# Fitting a nanobody to ribosome-binding factor A

The surface covered by the binder was a patch of ribosome-binding factor A, from an Acidobacteriota bacterium, where helices, strands and loops came together. The binder was a nanobody of 115 residues. All structures and binding effects described here were computed, and none was measured.

Target sequence: MSQRTQRIGDLLRAELSTLVQREMRDPRVALATISEVEVTADLRYARVRVSALGEEPRRLETIAALENARGFLRRELAHRLDLRVTPELRFELDRGPEHSQHISDLLATLGTSEEAEGEGDEE

Starting nanobody: QVQLVESGGGLVQAGGSLRLSCAASGFTVSDYNMYWYRQAPGKEREWVAAIAAYTDITEYADSVKGRFTISRDNAKNTVYLQMNSLKPEDTAVYYCYVIVNGRYWGQGTQVTVSA

Computed backbone of the complex, before any changes:
């Protein structure tokens, strides 16, 4: 992953987070969080990982709501970031909180502090 | 630097109440979804409650619905978990959690409910 695609991914993540939380106003995404955005090298696609709560059917409802809003989100990204070519958004569930908790349990059992060095430590 | 510090845990008899606090720094609590998780010894950490950014929509795990209430005080940049009608099964370390530019956990506060 190049520095350019990483920078674009970070920019998209920050702006998508704002759009989802402030602009969509959809209860199905109210507790969704954009955790990561990866952009393909050709800049045509963005893989958007979404942390969502609840049982699998509810999590899939959250993804469906984001997919239904894909056109709106893509247009807003293009306008707010002044992009000439905006990647197509693909939304995926992120299993991070449950997985991170399991690893934290092992560390806590060993008496290890759970504070992460650097932000975003999923493990 | 994002930090979460839980407090308010302790020993309480079944049927009692406790209020946990999660003091946040490095971000504004109203701008992010905030979560409580808990972990009993030998068990996996489990989600307990959540409060949505901006809208304050709340959700709860089935095991605590009607007994626990999540809230936040934006002036103090703090999230609370009011725990009523406590049961021995609620005994756990309680953790505050947020996703900002990464995933952040507090160090936890112990809640012990005796019969």
């Amino acid at each position: 992953m190049s520095q350019r695609t990483q920078r674009i991914g970070d920019l998209l993540r920050a702006e998508l987070s704002t759009l989802v939380q402030r602009e969509m106003r959809d209860p199905r995404v109210a507790l969704a969080t954009i955790s990561e955005v990866e952009v393909t090298a050709d800049l045509r696609y963005a893989r958007v990982r979404v942390s969502a709560l609840g049982e699998e059917p509810r999590r899939l409802e959250t993804i469906a709501a984001l997919e239904n809003a894909r056109g709106f989100l893509r247009r807003e990204l293009a306008h707010r970031l002044d992009l000439r070519v905006t990647p197509e958004l693909r939304f995926e569930l992120d299993r991070g909180p449950e997985h991170s908790q399991h690893i934290s349990d092992l560390l806590a059992t060993l008496g290890t502090s759970e504070e992460a060095e650097g932000e975003g430590d999923e493990e | 630097q994002v930090q979460l510090v839980e407090s308010g845990g302790g020993l309480v008899q079944a049927g009692g109440s406790l209020r946990l606090s999660c003091a946040a720094s490095g971000f504004t609590v109203s701008d992010y979804n905030m979560y409580w998780y808990r972990q009993a010894p030998g068990k996996e950490r489990e989600w307990v409650a959540a409060i949505a950014a901006y809208t304050d929509i709340t959700e709860y795990a089935d095991s605590v619905k009607g007994r626990f209430t999540i809230s936040r005080d934006n002036a103090k940049n703090t999230v609370y978990l009011q725990m009523n009608s406590l049961k021995p099964e609620d005994t756990a370390v309680y953790y505050c959690y947020v996703i900002v530019n990464g995933r952040y956990w507090g160090q936890g506060t112990q809640v012990t409910v005796s019969a």

Numbering runs sequentially along each chain and follows no antibody scheme. The target's patch comprised Q21, R22, P27, A30, R58, G96, P97 and Q101 in helices, A32, T33 and S51 in strands, and L31, L53, G54, E55 and D94 in loops.

Every mutation was made in the binder, and each mutant was built on and compared with the running best. At first this was the starting nanobody, which had no reliable modelled position on the target.

## I to V at position 57

The mutant with I to V at position 57 was classified as affinity-neutral in the prediction. This CDR2 residue lost a methyl group, and the valine lay against target A30. The contact brought no clear advantage, and the starting design was retained.

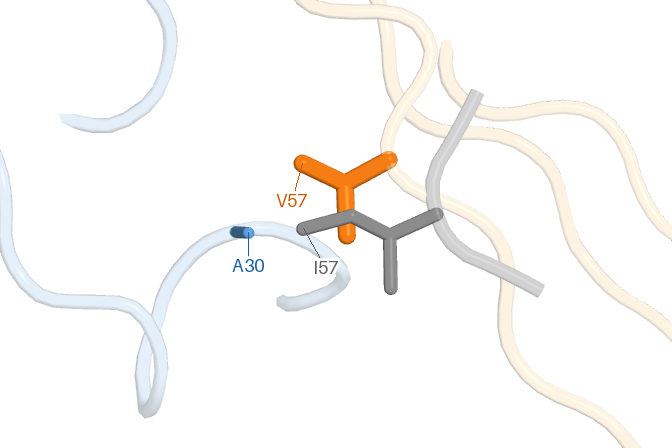
I to V at position 57 beside target A30, with the old side chain in gray, the new one in orange and target residues in blue. Dashes in these pictures mark polar contacts in a single prediction; the text follows the consensus of the predictions, so the two can differ.

## I to V at position 99, N to K at position 101 and G to P at position 102

With I to V at position 99, N to K at position 101 and G to P at position 102, predicted recognition of the target was probably poorer. Neither this CDR3 mutant nor its parent settled convincingly on the target, so contacts offered no explanation. The mutations were dropped.

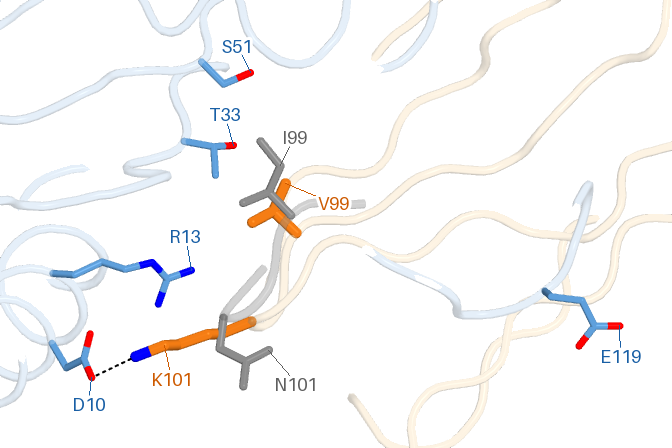
I to V at position 99 and N to K at position 101, with target D10, R13, T33, S51 and E119.

## Y to Q at position 104

If Y to Q at position 104 were made, the model suggested, binding would be essentially untouched. Exchanging this CDR3 ring for a polar amide left the placement as uncertain as before, and the starting design stayed.

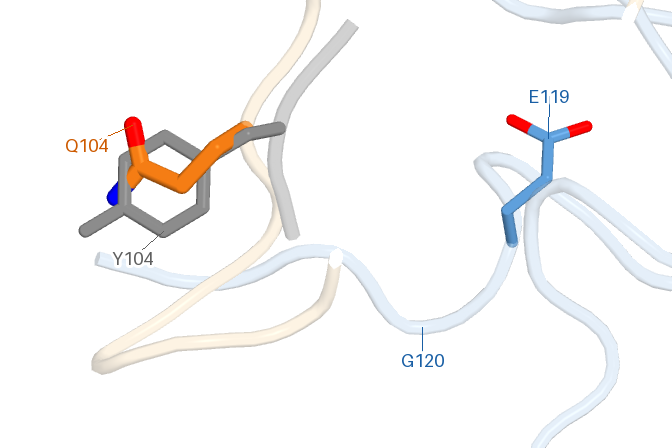
Y to Q at position 104, with target E119 and G120.

## N to H at position 33, Y to A at position 35 and N to K at position 101

With N to H at position 33, Y to A at position 35 and N to K at position 101, the running best was predicted to be far outperformed as a binder. A defined complex now emerged. In CDR1, H33 hydrogen-bonded to the backbone of target A30 and A32 and rested against L31 and A32, while binder A35 met target L53. K101, in CDR3, made no lasting contact.

Histidine offers both a flat face and hydrogen-bonding nitrogens, which plausibly suited exposed backbone beside a leucine. Removing the bulky tyrosine may also have made room for L53. No mutation was isolated, however, so the credit belonged to the set, which became the running best.

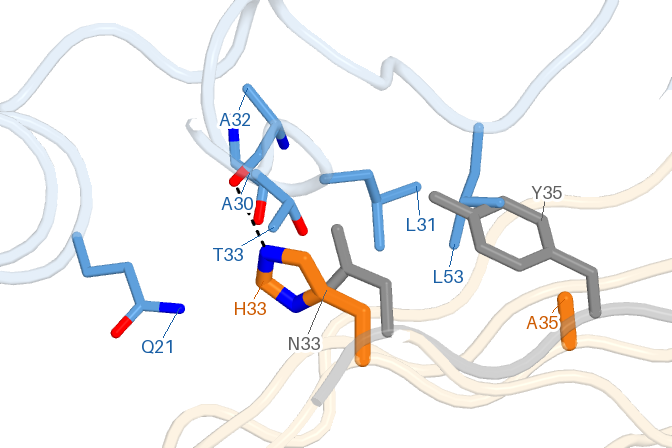
N to H at position 33 and Y to A at position 35, with target Q21, A30, L31, A32, T33 and L53.

## A to S at position 35

A to S at position 35 made predicted binding much weaker. The alanine had sat against target L53, whereas serine only grazed it, and the binder shifted. A leucine side chain cannot satisfy a hydroxyl group, so this spot probably needed to be nonpolar as well as small. Alanine was kept.

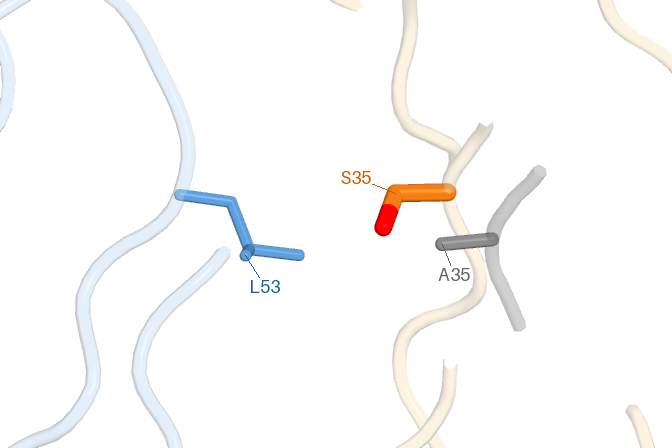
A to S at position 35, with target L53.

## A to L at position 50

The mutant with A to L at position 50 was classified as strongly affinity-reducing in the model. This CDR2 alanine had touched both target L31 and L53, and with leucine the binder no longer docked reliably. The likely cause was crowding, since even a hydrophobic surface needs a partner of the right size. The mutation was discarded.

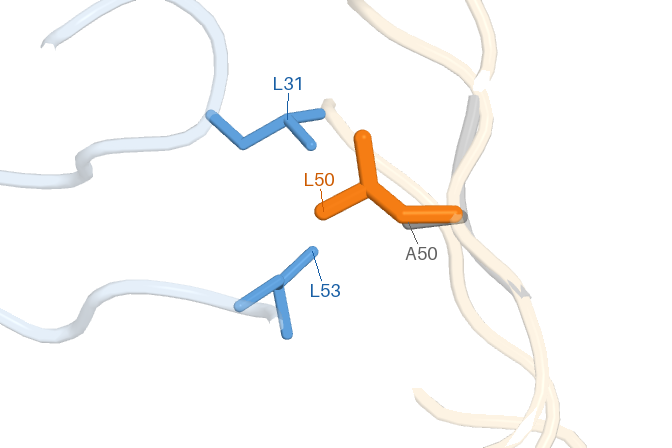
A to L at position 50, overlaid on the earlier design's pose, with target L31 and L53.

## Y to K at position 97

In the variant with Y to K at position 97, computed recognition was far poorer. The CDR3 tyrosine had lain against target L53 and P97, while the lysine mutant had no dependable placement. A flexible, charged chain was presumably a poor substitute for a ring among these nonpolar neighbours. Tyrosine stayed.

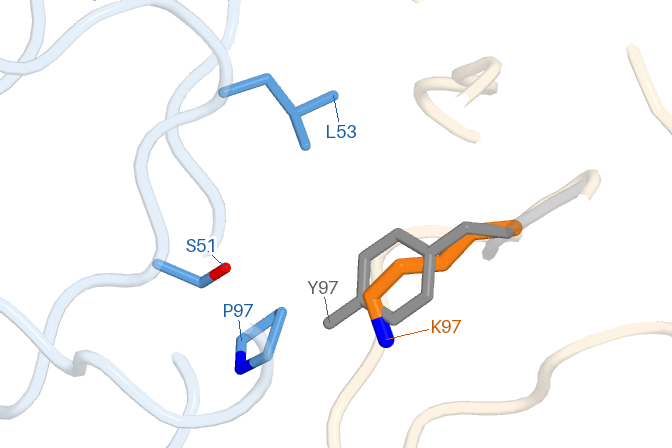
Y to K at position 97, overlaid on the earlier design's pose, with target S51, L53 and P97.

## Y to F at position 97

If Y to F at position 97 were made, predicted binding would be about the same. Phenylalanine still met target L53 and, as the binder shifted, touched E98 in place of P97. Binder R103 also gained a hydrogen bond to target S51. The tyrosine hydroxyl thus seemed dispensable, but the running best was not displaced.

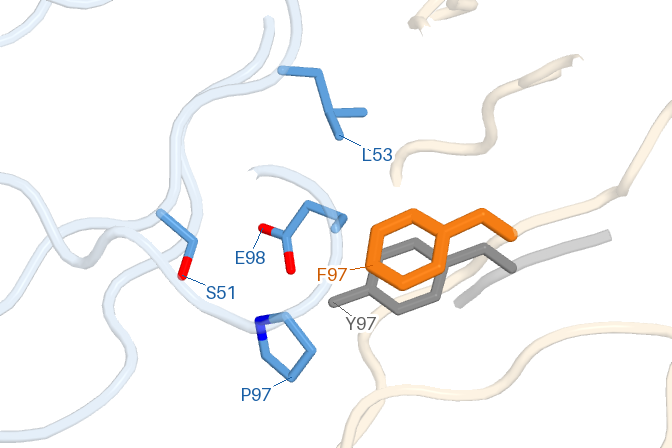
Y to F at position 97, with target S51, L53, P97 and E98.

## Y to V at position 97

Against Y to V at position 97, the running best was predicted to remain the better binder. Valine kept no persistent contact with the target, and the nanobody adopted a different pose. Taken with lysine and phenylalanine, this suggested that the position needed the reach and broad face of an aromatic ring. Valine was rejected.

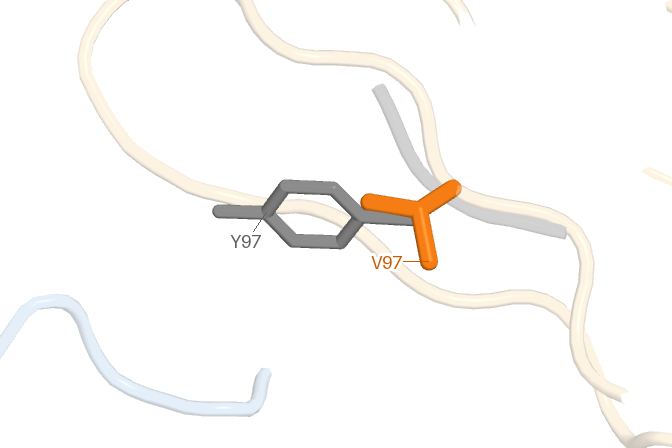
Y to V at position 97, with the old binder overlaid on the new pose and no target residue near enough to draw.

## I to T at position 51

I to T at position 51 made predicted binding stronger. Both side chains at this CDR2 position only brushed target L31, so the contacts did not explain the gain. An indirect effect on the loop was possible. This mutant became the running best.

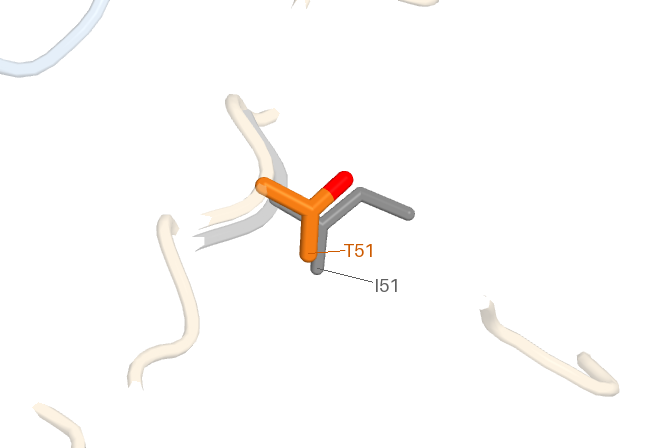
I to T at position 51, with no target residue near enough to draw.

## V to F at position 29

The mutant with V to F at position 29 was classified as affinity-enhancing in the prediction. Neither residue at this CDR1 position made lasting contact with the target. Elsewhere, binder I57 gained packing against target P27, and binder R103 a hydrogen bond to target S51. Binder Y37 lost its contact with L53, and binder D62 its backbone hydrogen bond to E55. The larger ring may have adjusted the loops from within the nanobody. F29 was carried forward.

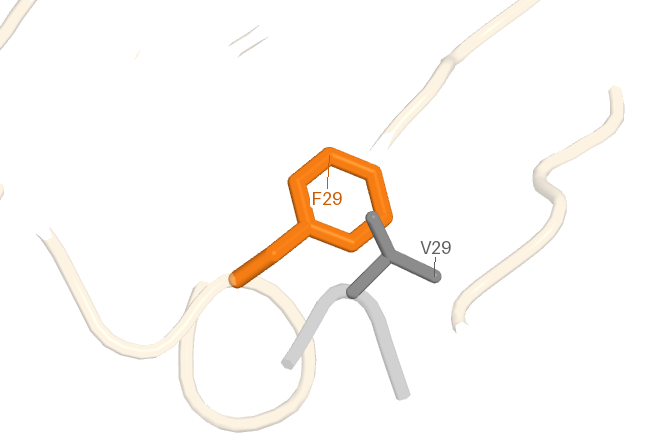
V to F at position 29, with no target residue in drawing range.

## G to P at position 102

In the variant with G to P at position 102, predicted recognition was intact. Neither residue engaged the target steadily. Binder Y37 regained target L53, while binder R103 lost its hydrogen bond to target S51. Proline restricts the backbone, but any stiffening of CDR3 brought no net benefit, and glycine stayed.

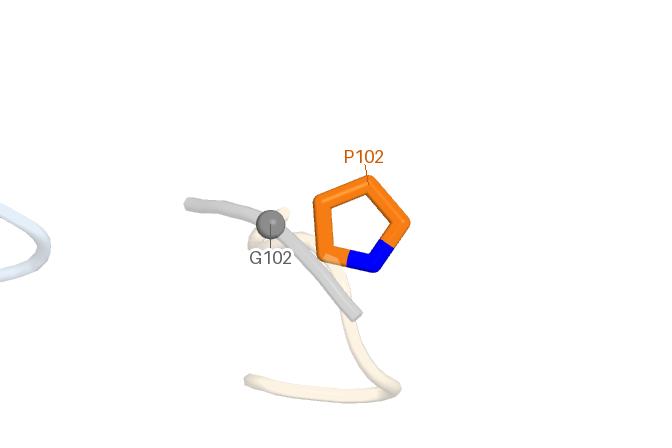
G to P at position 102, with no target residue close enough to show.

## I to V at position 99, V to L at position 100 and G to P at position 102

If I to V at position 99, V to L at position 100 and G to P at position 102 were made, binding was expected to change little. V99 sat against target T33 and S51, which isoleucine had only skimmed, while positions 100 and 102 still lacked steady contacts. Binder Y54 lost its packing against target R22, and R103 its hydrogen bond to S51. Gains and losses may have cancelled, and the set was not adopted.

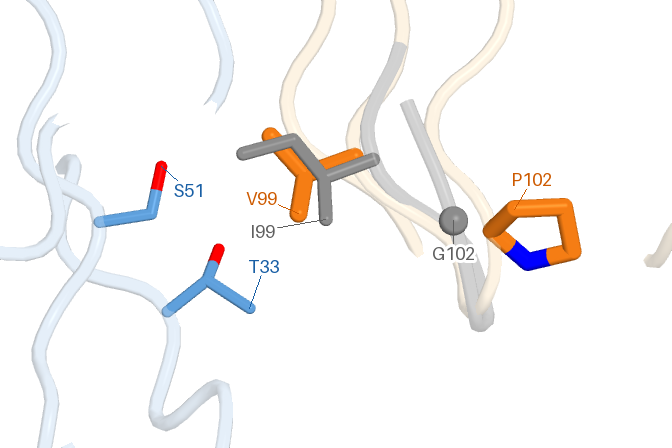
I to V at position 99 and G to P at position 102, with target T33 and S51.

## D to S at position 31, I to L at position 57 and E to Q at position 59

Against D to S at position 31, I to L at position 57 and E to Q at position 59, the running best was predicted to be by far the better binder. In CDR2, Q59 still touched target L31 but lacked the salt bridge that glutamate had made with R58. L57 kept target A30 and lost P27. In CDR1, a faint contact from position 31 moved from target R22 to Q21.

The binder shifted, and its D62 no longer sat close to the like-charged target E55, yet that relief did not compensate. The lost salt bridge was a plausible cause, although it was never tested alone. The mutations were all dropped.

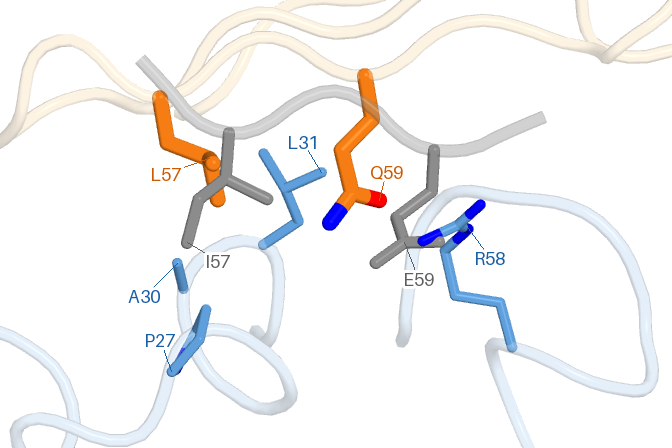
E to Q at position 59 and I to L at position 57, with target P27, A30, L31 and R58.

## A to L at position 50, I to V at position 57 and Y to V at position 104

Together, A to L at position 50, I to V at position 57 and Y to V at position 104 made predicted binding much weaker. No trustworthy pose remained. Previously, binder A50 had met target L31 and L53, I57 had met P27 and A30, and Y104 had lacked a steady partner. Leucine at position 50 was the leading suspect, having had the same effect alone. The running best was unchanged.

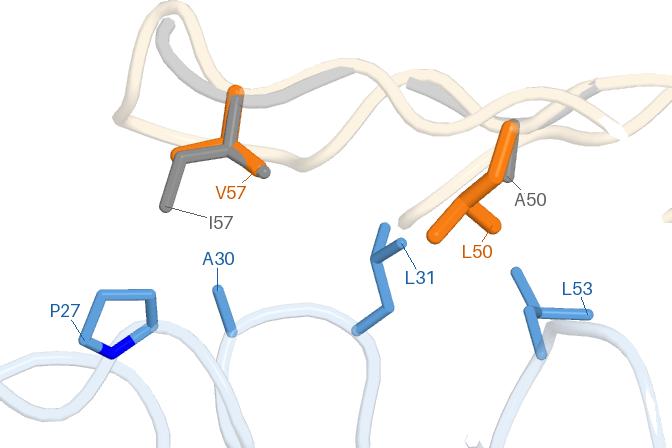
A to L at position 50 and I to V at position 57, overlaid on the earlier design's pose, with target P27, A30, L31 and L53.

## T to F at position 51, Y to V at position 97 and Y to H at position 104

The mutant with T to F at position 51, Y to V at position 97 and Y to H at position 104 was classified as strongly affinity-reducing in the model. Valine only grazed target L53, where tyrosine had packed. Position 51 still just brushed L31, and position 104 remained unengaged.

As the binder shifted, its Y37 hydrogen-bonded to the backbone of target G54, its A52 met A30, and its T55 made a backbone hydrogen bond to R25. Binder D62 also moved away from E55. However, binder A50 lost L53, and R103 lost its hydrogen bond to S51. The new contacts apparently could not replace the packing around L53, though blame could not be assigned to a single mutation. The set was rejected.

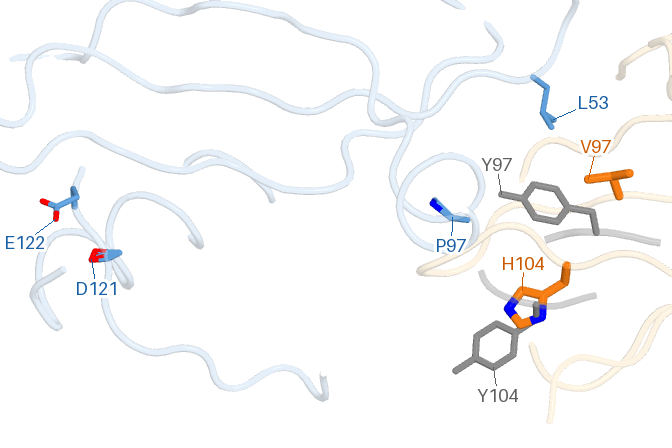
Y to V at position 97 and Y to H at position 104, with target L53, P97, D121 and E122.

## I to V at position 57

In the variant with I to V at position 57, now built on a design with a defined pose, predicted recognition was intact. Valine kept target A30 and exchanged P27 for L31, while binder Y37 picked up target E98. Either branched, nonpolar side chain seemed to suit this spot, and isoleucine was retained.

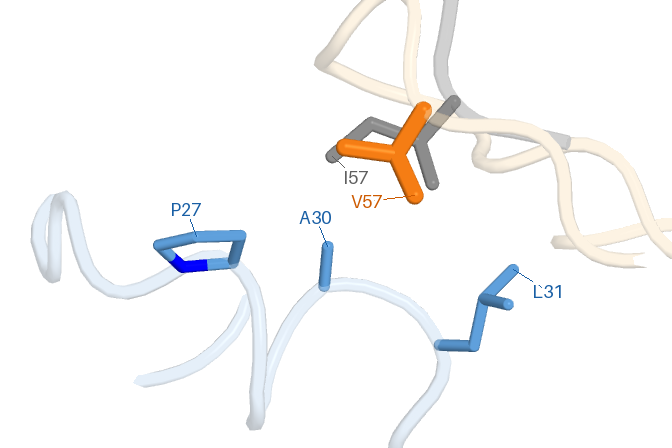
I to V at position 57, with target P27, A30 and L31.

## The resulting design

The overall best carried V to F at position 29, N to H at position 33, Y to A at position 35, I to T at position 51 and N to K at position 101. It was predicted to bind far better than the starting nanobody, with moderate confidence in the modelled interface.

Final nanobody: QVQLVESGGGLVQAGGSLRLSCAASGFTFSDYHMAWYRQAPGKEREWVAATAAYTDITEYADSVKGRFTISRDNAKNTVYLQMNSLKPEDTAVYYCYVIVKGRYWGQGTQVTVSA

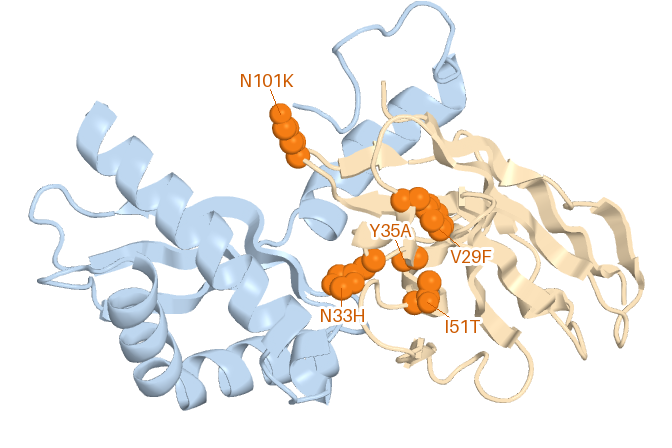
The whole final complex, with the target in pale blue, the binder in pale orange and side chains that differ from the start as orange spheres.

## What this target wants from a binder

The predictions favored a close, nonpolar fit around target L31 and L53, with alanines at binder positions 35 and 50 and an aromatic ring, Y or F, at 97. Beside these, binder H33 hydrogen-bonded to the backbone of target A30 and A32, and position 57 accepted I or V against A30. T51 and F29 in the binder were also favored, apparently through indirect effects.

Around this core, binder E59 paired with target R58, Y54 packed against Q21 and R22 and hydrogen-bonded to the latter, and framework W47 covered G54 and E55. Binder R103 formed a salt bridge with target D94, lay against G96 and P97, and made a hydrogen bond to S51 that some mutants lost without clear cost. None of these binder residues was mutated alone, so their individual worth remained uncertain, as did any penalty for binder D62 lying near target E55.

The predictions argued against a polar group at binder position 35, added bulk at 50, a short or charged replacement for the ring at 97 and, more tentatively, removal of the negative charge at 59.